# Minibinder design against a bacterial HhH-GPD domain-containing protein

Target sequence: MKTDKQKAIAKAVLERYPESYSEMLGIDLAKNTPAPLFQWLNCALLMSARISASQAQRAAGALFTAGFTTPDKMAKTNWDERVKVLNKNGYARYDESTARYIADTTAKLKEDYGGDLRKLREEAGHDPEAERKLLKEFKGIGDVGADIFLREVQTAWDELYPFVDSRAAKAAENLGLDPAPKALSRLANGPGELARLLTGLVQTDLDNAGNDILKAAA

Starting binder sequence: DDSSEDERSNEVIIQQIREIVKRHRGKSLDELLELALSEGNFSDDNIFFVAFMTTIMYDNNFQ

Computed backbone of the complex, before any changes:
């Protein structure tokens, strides 16, 4: 497939799916600061839990007591006000195990990394494989959660770029794109746009929108 | 009618929350949580997910 055709497909994907998950959530990963990185780790955990759950138990909220900007804020937030609305809508019925994973993630980050995921990056020596292994030491972070996290953190951690996880590579192949990381990176302007493209490729598969994308690219 | 699982993808759910938050700019977090849970028609399995993502959006100034 010619490079111009691949660029047209990538453009169509980005037009249909213009934002990565962190951008949709207002998380500014490019700053490479502790709070956005922590917020994104927990979001990746929760998104991977939904993907992996076939008949999963609902999360219980008893351990969800902290704010979402830093581990210290998460532990100290006045979540009681937030829970009032959730309790009115049946909040007490959600799965306690997921809430436990959030609490465990917060505690491990504080204990092992001083509340700062950039310390994990330093511990790994800025090596992507070591970063992945250390991320998977968080309870509730498996291959899927690590993939979701790293896909977007390449916007801040330049040793990752160009990062393409196996799910995104499969989605690229389904559209007839070359799934190699260097090939996909040529279809995007830097790591932020690559993260958007990869997010959109996976969503194209989930929406069964491949034919619509190919038509738009013609 | 006994659909206990919400088959919407993460992106669909997050986009729906975002639209609810945008339509209700200026409301408190408690009001946004109530609106997201009532307007989004989410299954019980997704209540924690919805609440968490709504709170993230609010904390990051989607007002």
């Amino acid at each position: 497939m010619k490079t111009d055709k691949q660029k047209a497909i990538a453009k169509a994907v980005l037009e249909r799916y213009p934002e990565s998950y962190s951008e949709m959530l207002g998380i500014d990963l490019a700053k490479n600061t502790p709070a956005p990185l922590f917020q994104w780790l927990n979001c990746a955990l929760l998104m991977s839990a939904r993907i992996s759950a076939s008949q999963a138990q609902r999360a219980a909220g008893a351990l969800f007591t902290a704010g979402f900007t830093t581990p210290d804020k998460m532990a100290k937030t006045n979540w009681d006000e937030r829970v009032k609305v959730l309790n009115k809508n049946g909040y007490a019925r959600y799965d306690e195990s997921t809430a436990r994973y959030i609490a465990d993630t917060t505690a491990k980050l504080k204990e092992d990394y001083g509340g700062d995921l950039r310390k994990l990056r330093e511990e790994a020596g800025h090596d992507p494989e070591a970063e992945r292994k250390l991320l998977k030491e968080f309870k509730g972070i498996g291959d899927v959660g690590a993939d979701i996290f790293l896909r977007e953190v390449q916007t801040a951690w330049d040793e990752l770029y160009p990062f393409v996880d196996s799910r995104a590579a499969k989605a690229a192949e389904n559209l007839g794109l070359d799934p190699a990381p260097k090939a996909l990176s040529r279809l995007a302007n830097g790591p932020g746009e690559l993260a958007r493209l990869l997010t959109g490729l996976v969503q194209t598969d989930l929406d069964n929108a491949g034919n619509d994308i190919l038509k738009a690219a013609a | 009618d006994d659909s206990s699982e919400d088959e919407r993808s993460n992106e669909v759910i997050i986009q729906q929350i975002r639209e609810i938050v945008k339509r209700h700019r200026g409301k408190s977090l408690d009001e946004l949580l109530e609106l997201a849970l009532s307007e989004g028609n989410f299954s019980d399995d997704n209540i924690f997910f919805v609440a968490f993502m709504t709170t993230i959006m609010y904390d990051n100034n989607f007002q």

All structures and binding effects described here were computed, not measured.

## 1. N10→S + Q15→R + I56→V

In binder helix 1, N10 touched target Y21 and M47 and hydrogen-bonded to R50 and the M47 backbone, while Q15 lay against target M24. In helix 3, I56 contacted target L25, I27, Q39 and F68.

The modelled interaction stayed about the same, and the mutant was not kept. S10 lost both hydrogen bonds, V56 met target L25, I27 and C43, and R15 bonded to target Q203 and D207. Gains and losses may have cancelled.

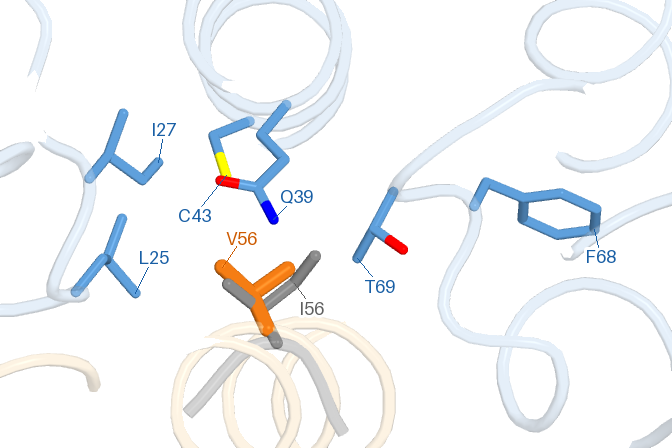
I56→V near target L25, I27, Q39 and C43, with the old side chain gray, the new one orange and target residues blue. The close-ups each come from a single predicted structure, whose polar contacts are dashed; the text counts only contacts that most of the models share.

## 2. R8→D + L29→Y + I47→T

The backbone of binder R8 hydrogen-bonded to target R50. L29 in helix 2 rested on target R82, and I47 in helix 3 on target Y91.

This mutant's modelled interaction was much weaker, with no reliable placement of the binder. A smaller, polar residue at position 47 may have cost hydrophobic packing, but the three effects could not be separated.

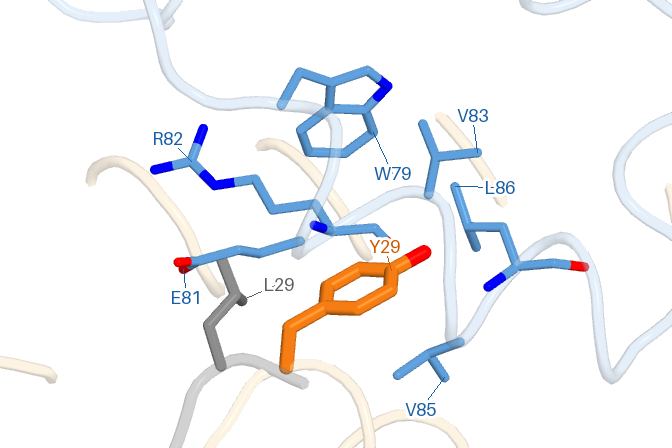
L29→Y overlaid on the earlier design's pose, near target E81, R82 and V85.

## 3. F52→V + M53→L

Both residues sat in binder helix 3, F52 against target N42, L46 and F68, and M53 against target L25, C43, L46 and M47.

The pair weakened the modelled interaction and left the binding geometry uncertain. Both replacements were hydrophobic but shorter and branched, suggesting that this largely nonpolar surface needed reach and shape from at least one of the two positions.

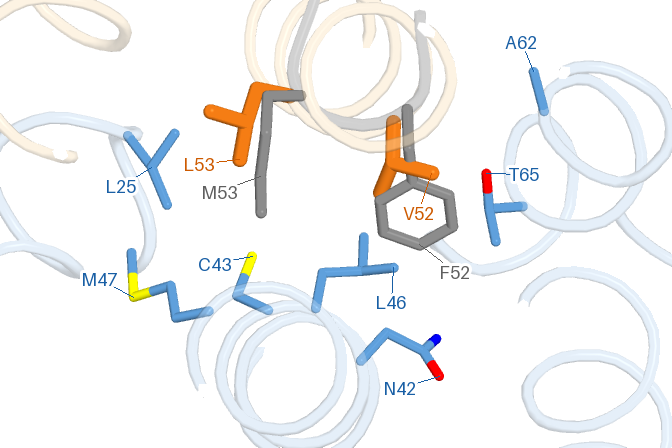
F52→V + M53→L among target L25, N42, C43, L46 and M47.

## 4. D30→E

D30 in binder helix 2 touched target V85 and sat close to the like charge of target E81.

The modelled interaction became stronger, making this the best design so far. E30 still touched V85 but no longer crowded E81, so the extra methylene probably let its carboxylate escape some repulsion. Elsewhere, binder D44 and I47 gained contact with target Y94, while binder T55 left target F68.

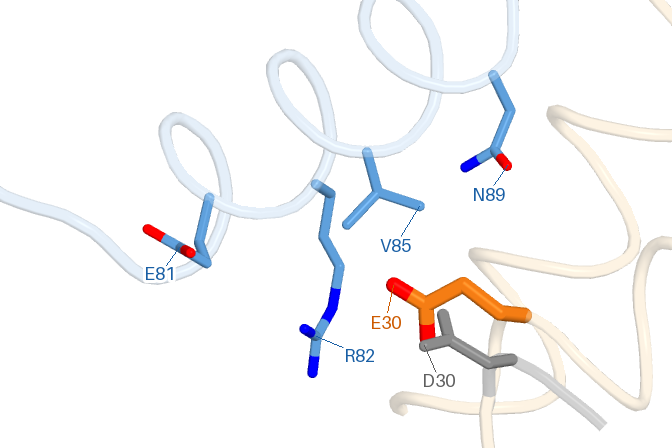
D30→E beside target E81, R82, V85 and N89.

## 5. S9→R + N10→S

Binder S9 hydrogen-bonded to target Q203, and its helix 1 neighbor N10 to target R50 and the M47 backbone.

With both replaced, the modelled interaction got weaker. The binder shifted, and R9 lay near the positive charge of target R50. S10 kept the backbone bond but not the one to R50, which also lost its bond to binder R8. Repulsion and lost bonding around that target arginine were both plausible causes.

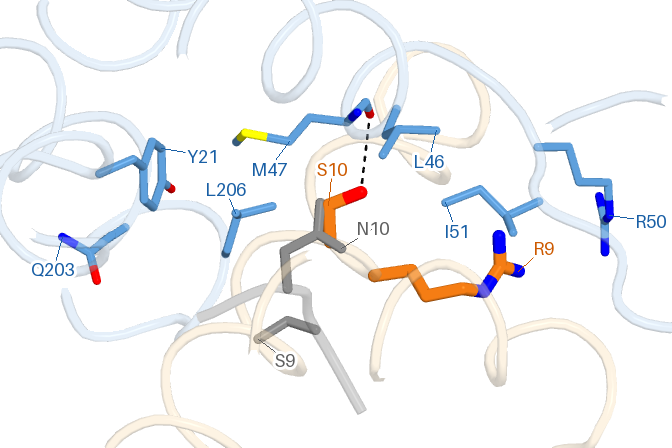
S9→R + N10→S near target M47, R50 and Q203.

## 6. Q15→R

Binder Q15, which rested on target M24, was this time replaced alone.

The result was a weaker modelled interaction. R15 kept the M24 contact, reached target Q203 and formed a salt bridge with target D207. However, the binder moved, and its R8 and N10 both lost their hydrogen bonds to target R50. The new ion pair apparently did not repay that disturbance.

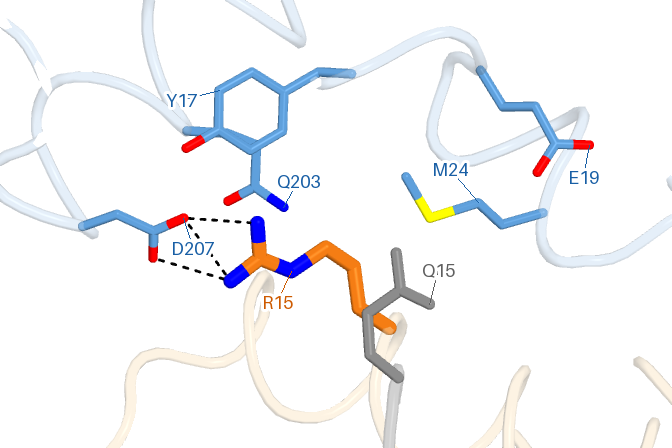
Q15→R with target M24, Q203 and D207.

## 7. N10→S + I47→A + N61→L

Binder N10 bonded to target M47 and R50, and binder I47 lay against target Y91 and Y94. N61, in a binder loop, had no consistent partner.

The modelled interaction weakened sharply, and no dependable arrangement emerged. Since N10→S had been tolerated in the first mutant, trimming I47 to a methyl group was a reasonable suspect, though not an isolated one.

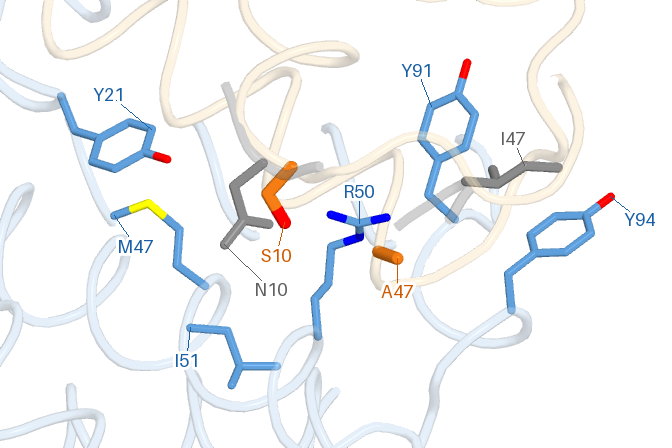
N10→S + I47→A superimposed on the earlier design's pose, with target M47, R50, Y91 and Y94.

## 8. N10→F + R18→W + F52→M

Besides N10 and its bonds to target M47 and R50, this mutant changed binder R18, salt-bridged to target E19. It also changed F52, by then nestled among target N42, L46, W79 and I102.

A far weaker modelled interaction followed, without a trustworthy position for the binder. The two bulky aromatics could not reproduce the original polar bonds, and methionine lacked the flat ring of F52. Any of these losses could have mattered.

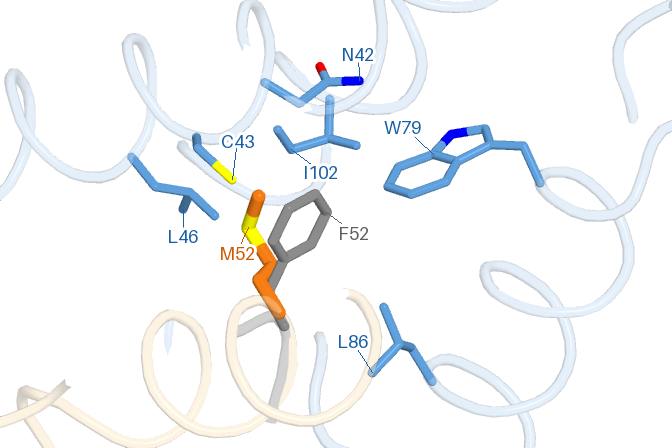
F52→M placed on the earlier design's pose, among target N42, L46, W79 and I102.

## 9. E11→V + Q15→R + D59→E

In binder helix 1, E11 touched target Y21, M24 and Q203, and Q15 shared the M24 contact. D59 in helix 3 formed a salt bridge with target R82.

Together these strengthened the modelled interaction, and all three were carried forward. In a shifted pose, V11 lay against target Y21 and Q203, R15 bonded to target Q203 and D207, and E59 touched target T69 and paired with K73. Binder E7 also gained a salt bridge to target R167.

Q15→R had been unfavorable alone, so its setting evidently mattered. Replacing a nearby acid with a compact hydrophobic residue may have helped helix 1 settle, although D59→E could also have contributed.

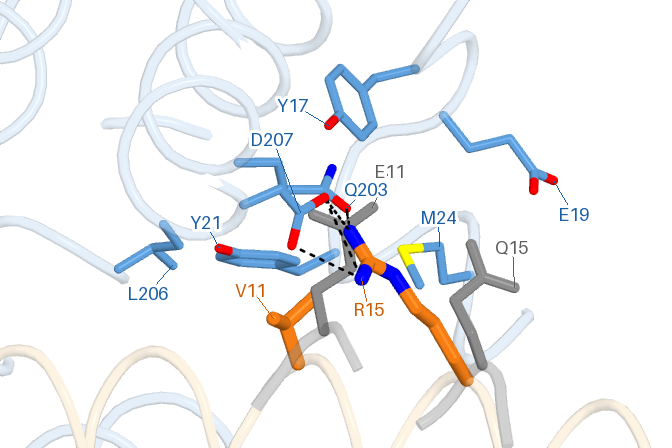
E11→V + Q15→R facing target Y21, M24, Q203 and D207.

## 10. E7→Q + N60→V

Binder E7 paired with target R167 and touched I51 and L206. At the end of helix 3, N60 lay on target G26 and hydrogen-bonded to Q39 and the L25 backbone.

The modelled interaction became much weaker, and the binder could not be placed with confidence. Glutamine removed the charge needed for the salt bridge, and valine had no side-chain hydrogen-bonding groups, so two separate polar anchors were probably compromised at once.

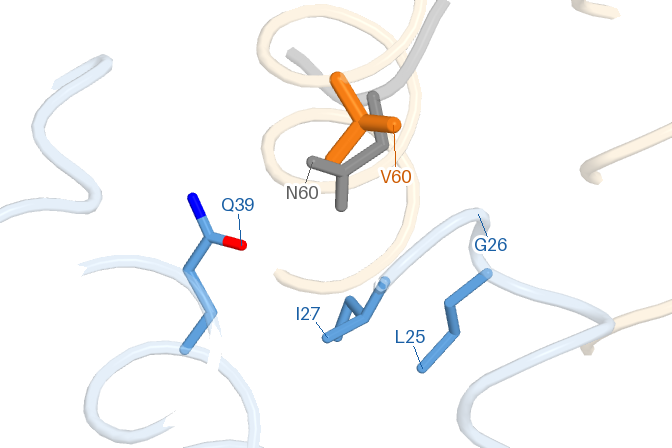
N60→V next to target L25, G26, I27 and Q39.

## 11. N10→E

Binder N10 still hydrogen-bonded to target R50 and the backbone of M47.

This single substitution made the modelled interaction far weaker. E10 only grazed those residues, and the salt bridge from binder E59 to target K73 disappeared. An acid might seem suited to a nearby arginine, but glutamate is longer than asparagine and cannot donate a hydrogen bond to a backbone carbonyl. The site likely preferred a short, neutral donor, consistent with serine sometimes keeping that bond.

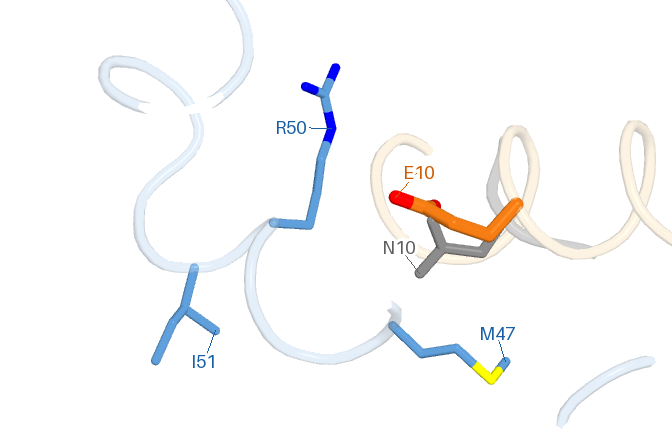
N10→E beside target M47, R50 and I51.

## 12. S3→D + L37→F

S3, near the binder's N terminus, only brushed target I51, while L37 in helix 2 leaned on target Y91.

Little changed in the strength of the modelled interaction, and neither substitution was kept. D3 made only glancing contact with target R50, and F37 found no stable partner. Both positions appeared peripheral.

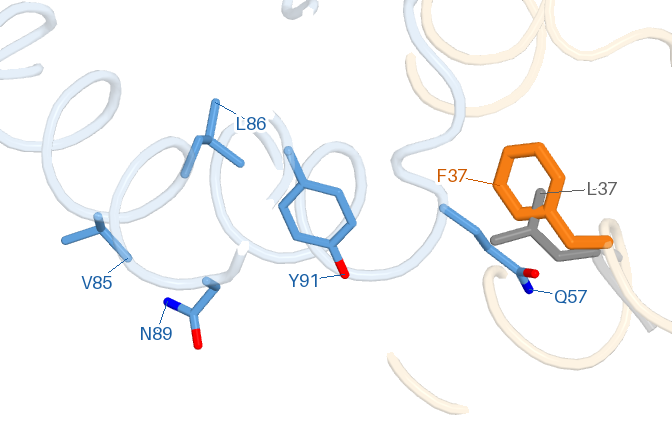
L37→F near target V85, L86, N89 and Y91.

## 13. M57→N + N60→S

In binder helix 3, M57 covered target L25, and N60 bonded to that residue's backbone and to target Q39.

Here the modelled interaction weakened greatly, leaving no reliable pose. Asparagine was probably a poor partner for a leucine side chain, and serine may have been too short to span both bonds. Both mutants that replaced N60 fared badly, although neither changed it alone.

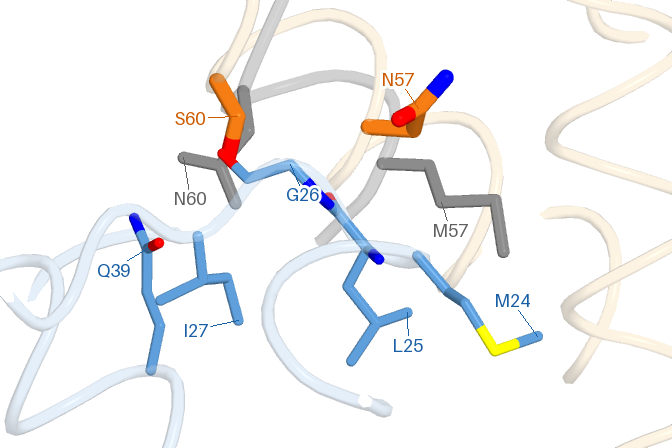
M57→N + N60→S around target L25, G26 and Q39.

## 14. R8→Y + I47→L

Binder R8 now lay along target L206 and hydrogen-bonded to its backbone, while binder I47 touched target Y91.

The modelled interaction held roughly steady, so the best design so far stood. Y8 kept the L206 packing without the bond, L47 had no persistent contact, and binder F52 exchanged target C43 for I102. The Y91 contact therefore looked dispensable. If threonine and alanine had done harm at position 47, lost hydrophobic bulk was a likelier reason.

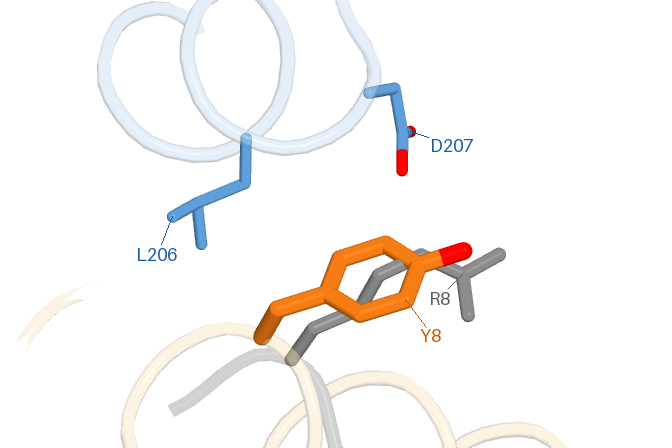
R8→Y alongside target L206 and D207.

## 15. D6→A + E34→D

D6 in binder helix 1 rested against target R50, and E34 in helix 2 scarcely reached target V85.

The modelled interaction grew stronger, and this mutant became the best design so far. A6 only skimmed target R50 and I51, and D34 had no regular partner, so the contacts did not explain the gain. Alanine's preference for helices was one possible contribution.

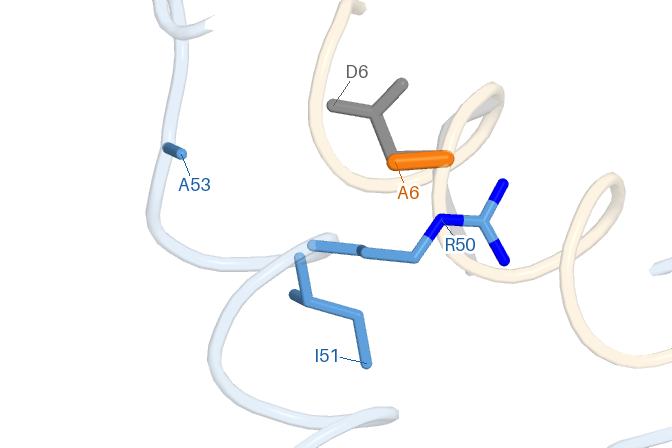
D6→A near target R50, I51 and A53.

## 16. L29→D + D45→E

L29 in binder helix 2 was by now only in light contact with target A66. D45 in helix 3 sat against target R58.

No clear change in the modelled interaction resulted, and the mutant was set aside. D29 formed a salt bridge with target R82, while E45 left R58 and just reached target R50. Either the effects offset each other or neither contact carried much weight.

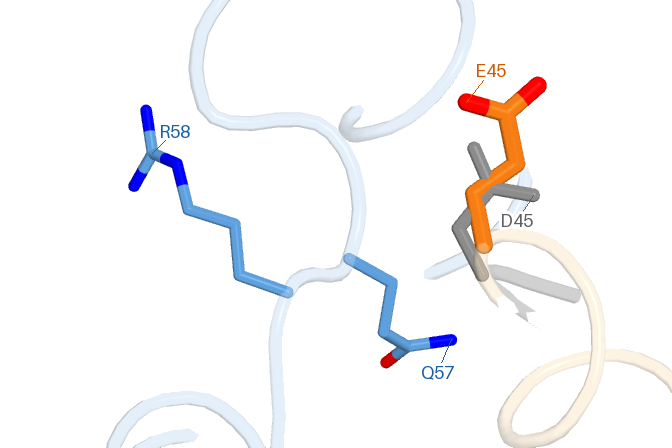
D45→E with target Q57 and R58.

## 17. L29→T + L33→Q + D45→W

Binder L29 lightly touched target A66, its helix 2 neighbor L33 had no lasting target contact, and binder D45 met target R58.

The modelled interaction was much weaker, and its geometry was unresolved. Tryptophan may have been too bulky at a position that had accepted glutamate. Alternatively, a polar residue at position 33 may have loosened the binder's own helix packing.

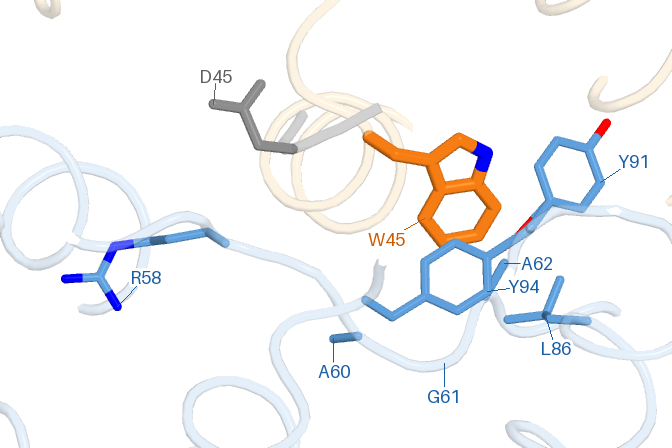
D45→W mapped onto the earlier design's pose, near target R58, G61 and Y91.

## The final design

The best design overall was mutant 15, carrying D6→A + E11→V + Q15→R + D30→E + E34→D + D59→E. Its modelled interaction was far stronger than that of the starting binder, and its interface was predicted with confidence.

Final binder sequence: DDSSEAERSNVVIIRQIREIVKRHRGKSLEELLDLALSEGNFSDDNIFFVAFMTTIMYENNFQ

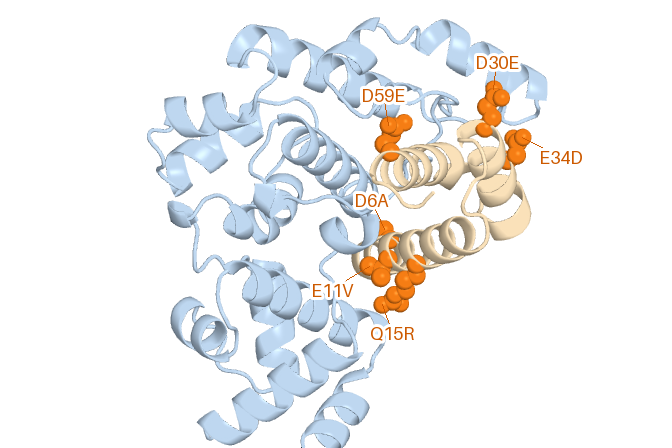
The whole final complex, with the target pale blue, the binder pale orange and side chains that differ from the start as orange spheres.

## What the predictions favored

The predictions favored a large hydrophobic face on binder helix 3. F48, F49 and F52 surrounded target L46, while binder M53, I56 and M57 covered the patch formed by target L25, I27 and C43. Binder N60 finished this face with a hydrogen bond to target Q39. Mutants that replaced F52, M53, M57 or N60 all lost predicted strength, though always with several substitutions at once. F48 and F49 were never varied.

On binder helix 1, the clearest preference was for a short, neutral hydrogen-bonding residue at position 10, with asparagine linking target R50 and the M47 backbone. Complementary charges flanked it, pairing binder E7, R15 and R18 with target R167, D207 and E19, respectively. R15 featured in a predicted gain only alongside V11 and E59. On helix 2, glutamate was preferred to aspartate at position 30.

The predictions argued against glutamate at binder position 10 and against adding a salt bridge at the expense of existing hydrogen bonds. Less certainly, they disfavored arginine at position 9 near target R50, small or polar residues at position 47, and tryptophan at position 45.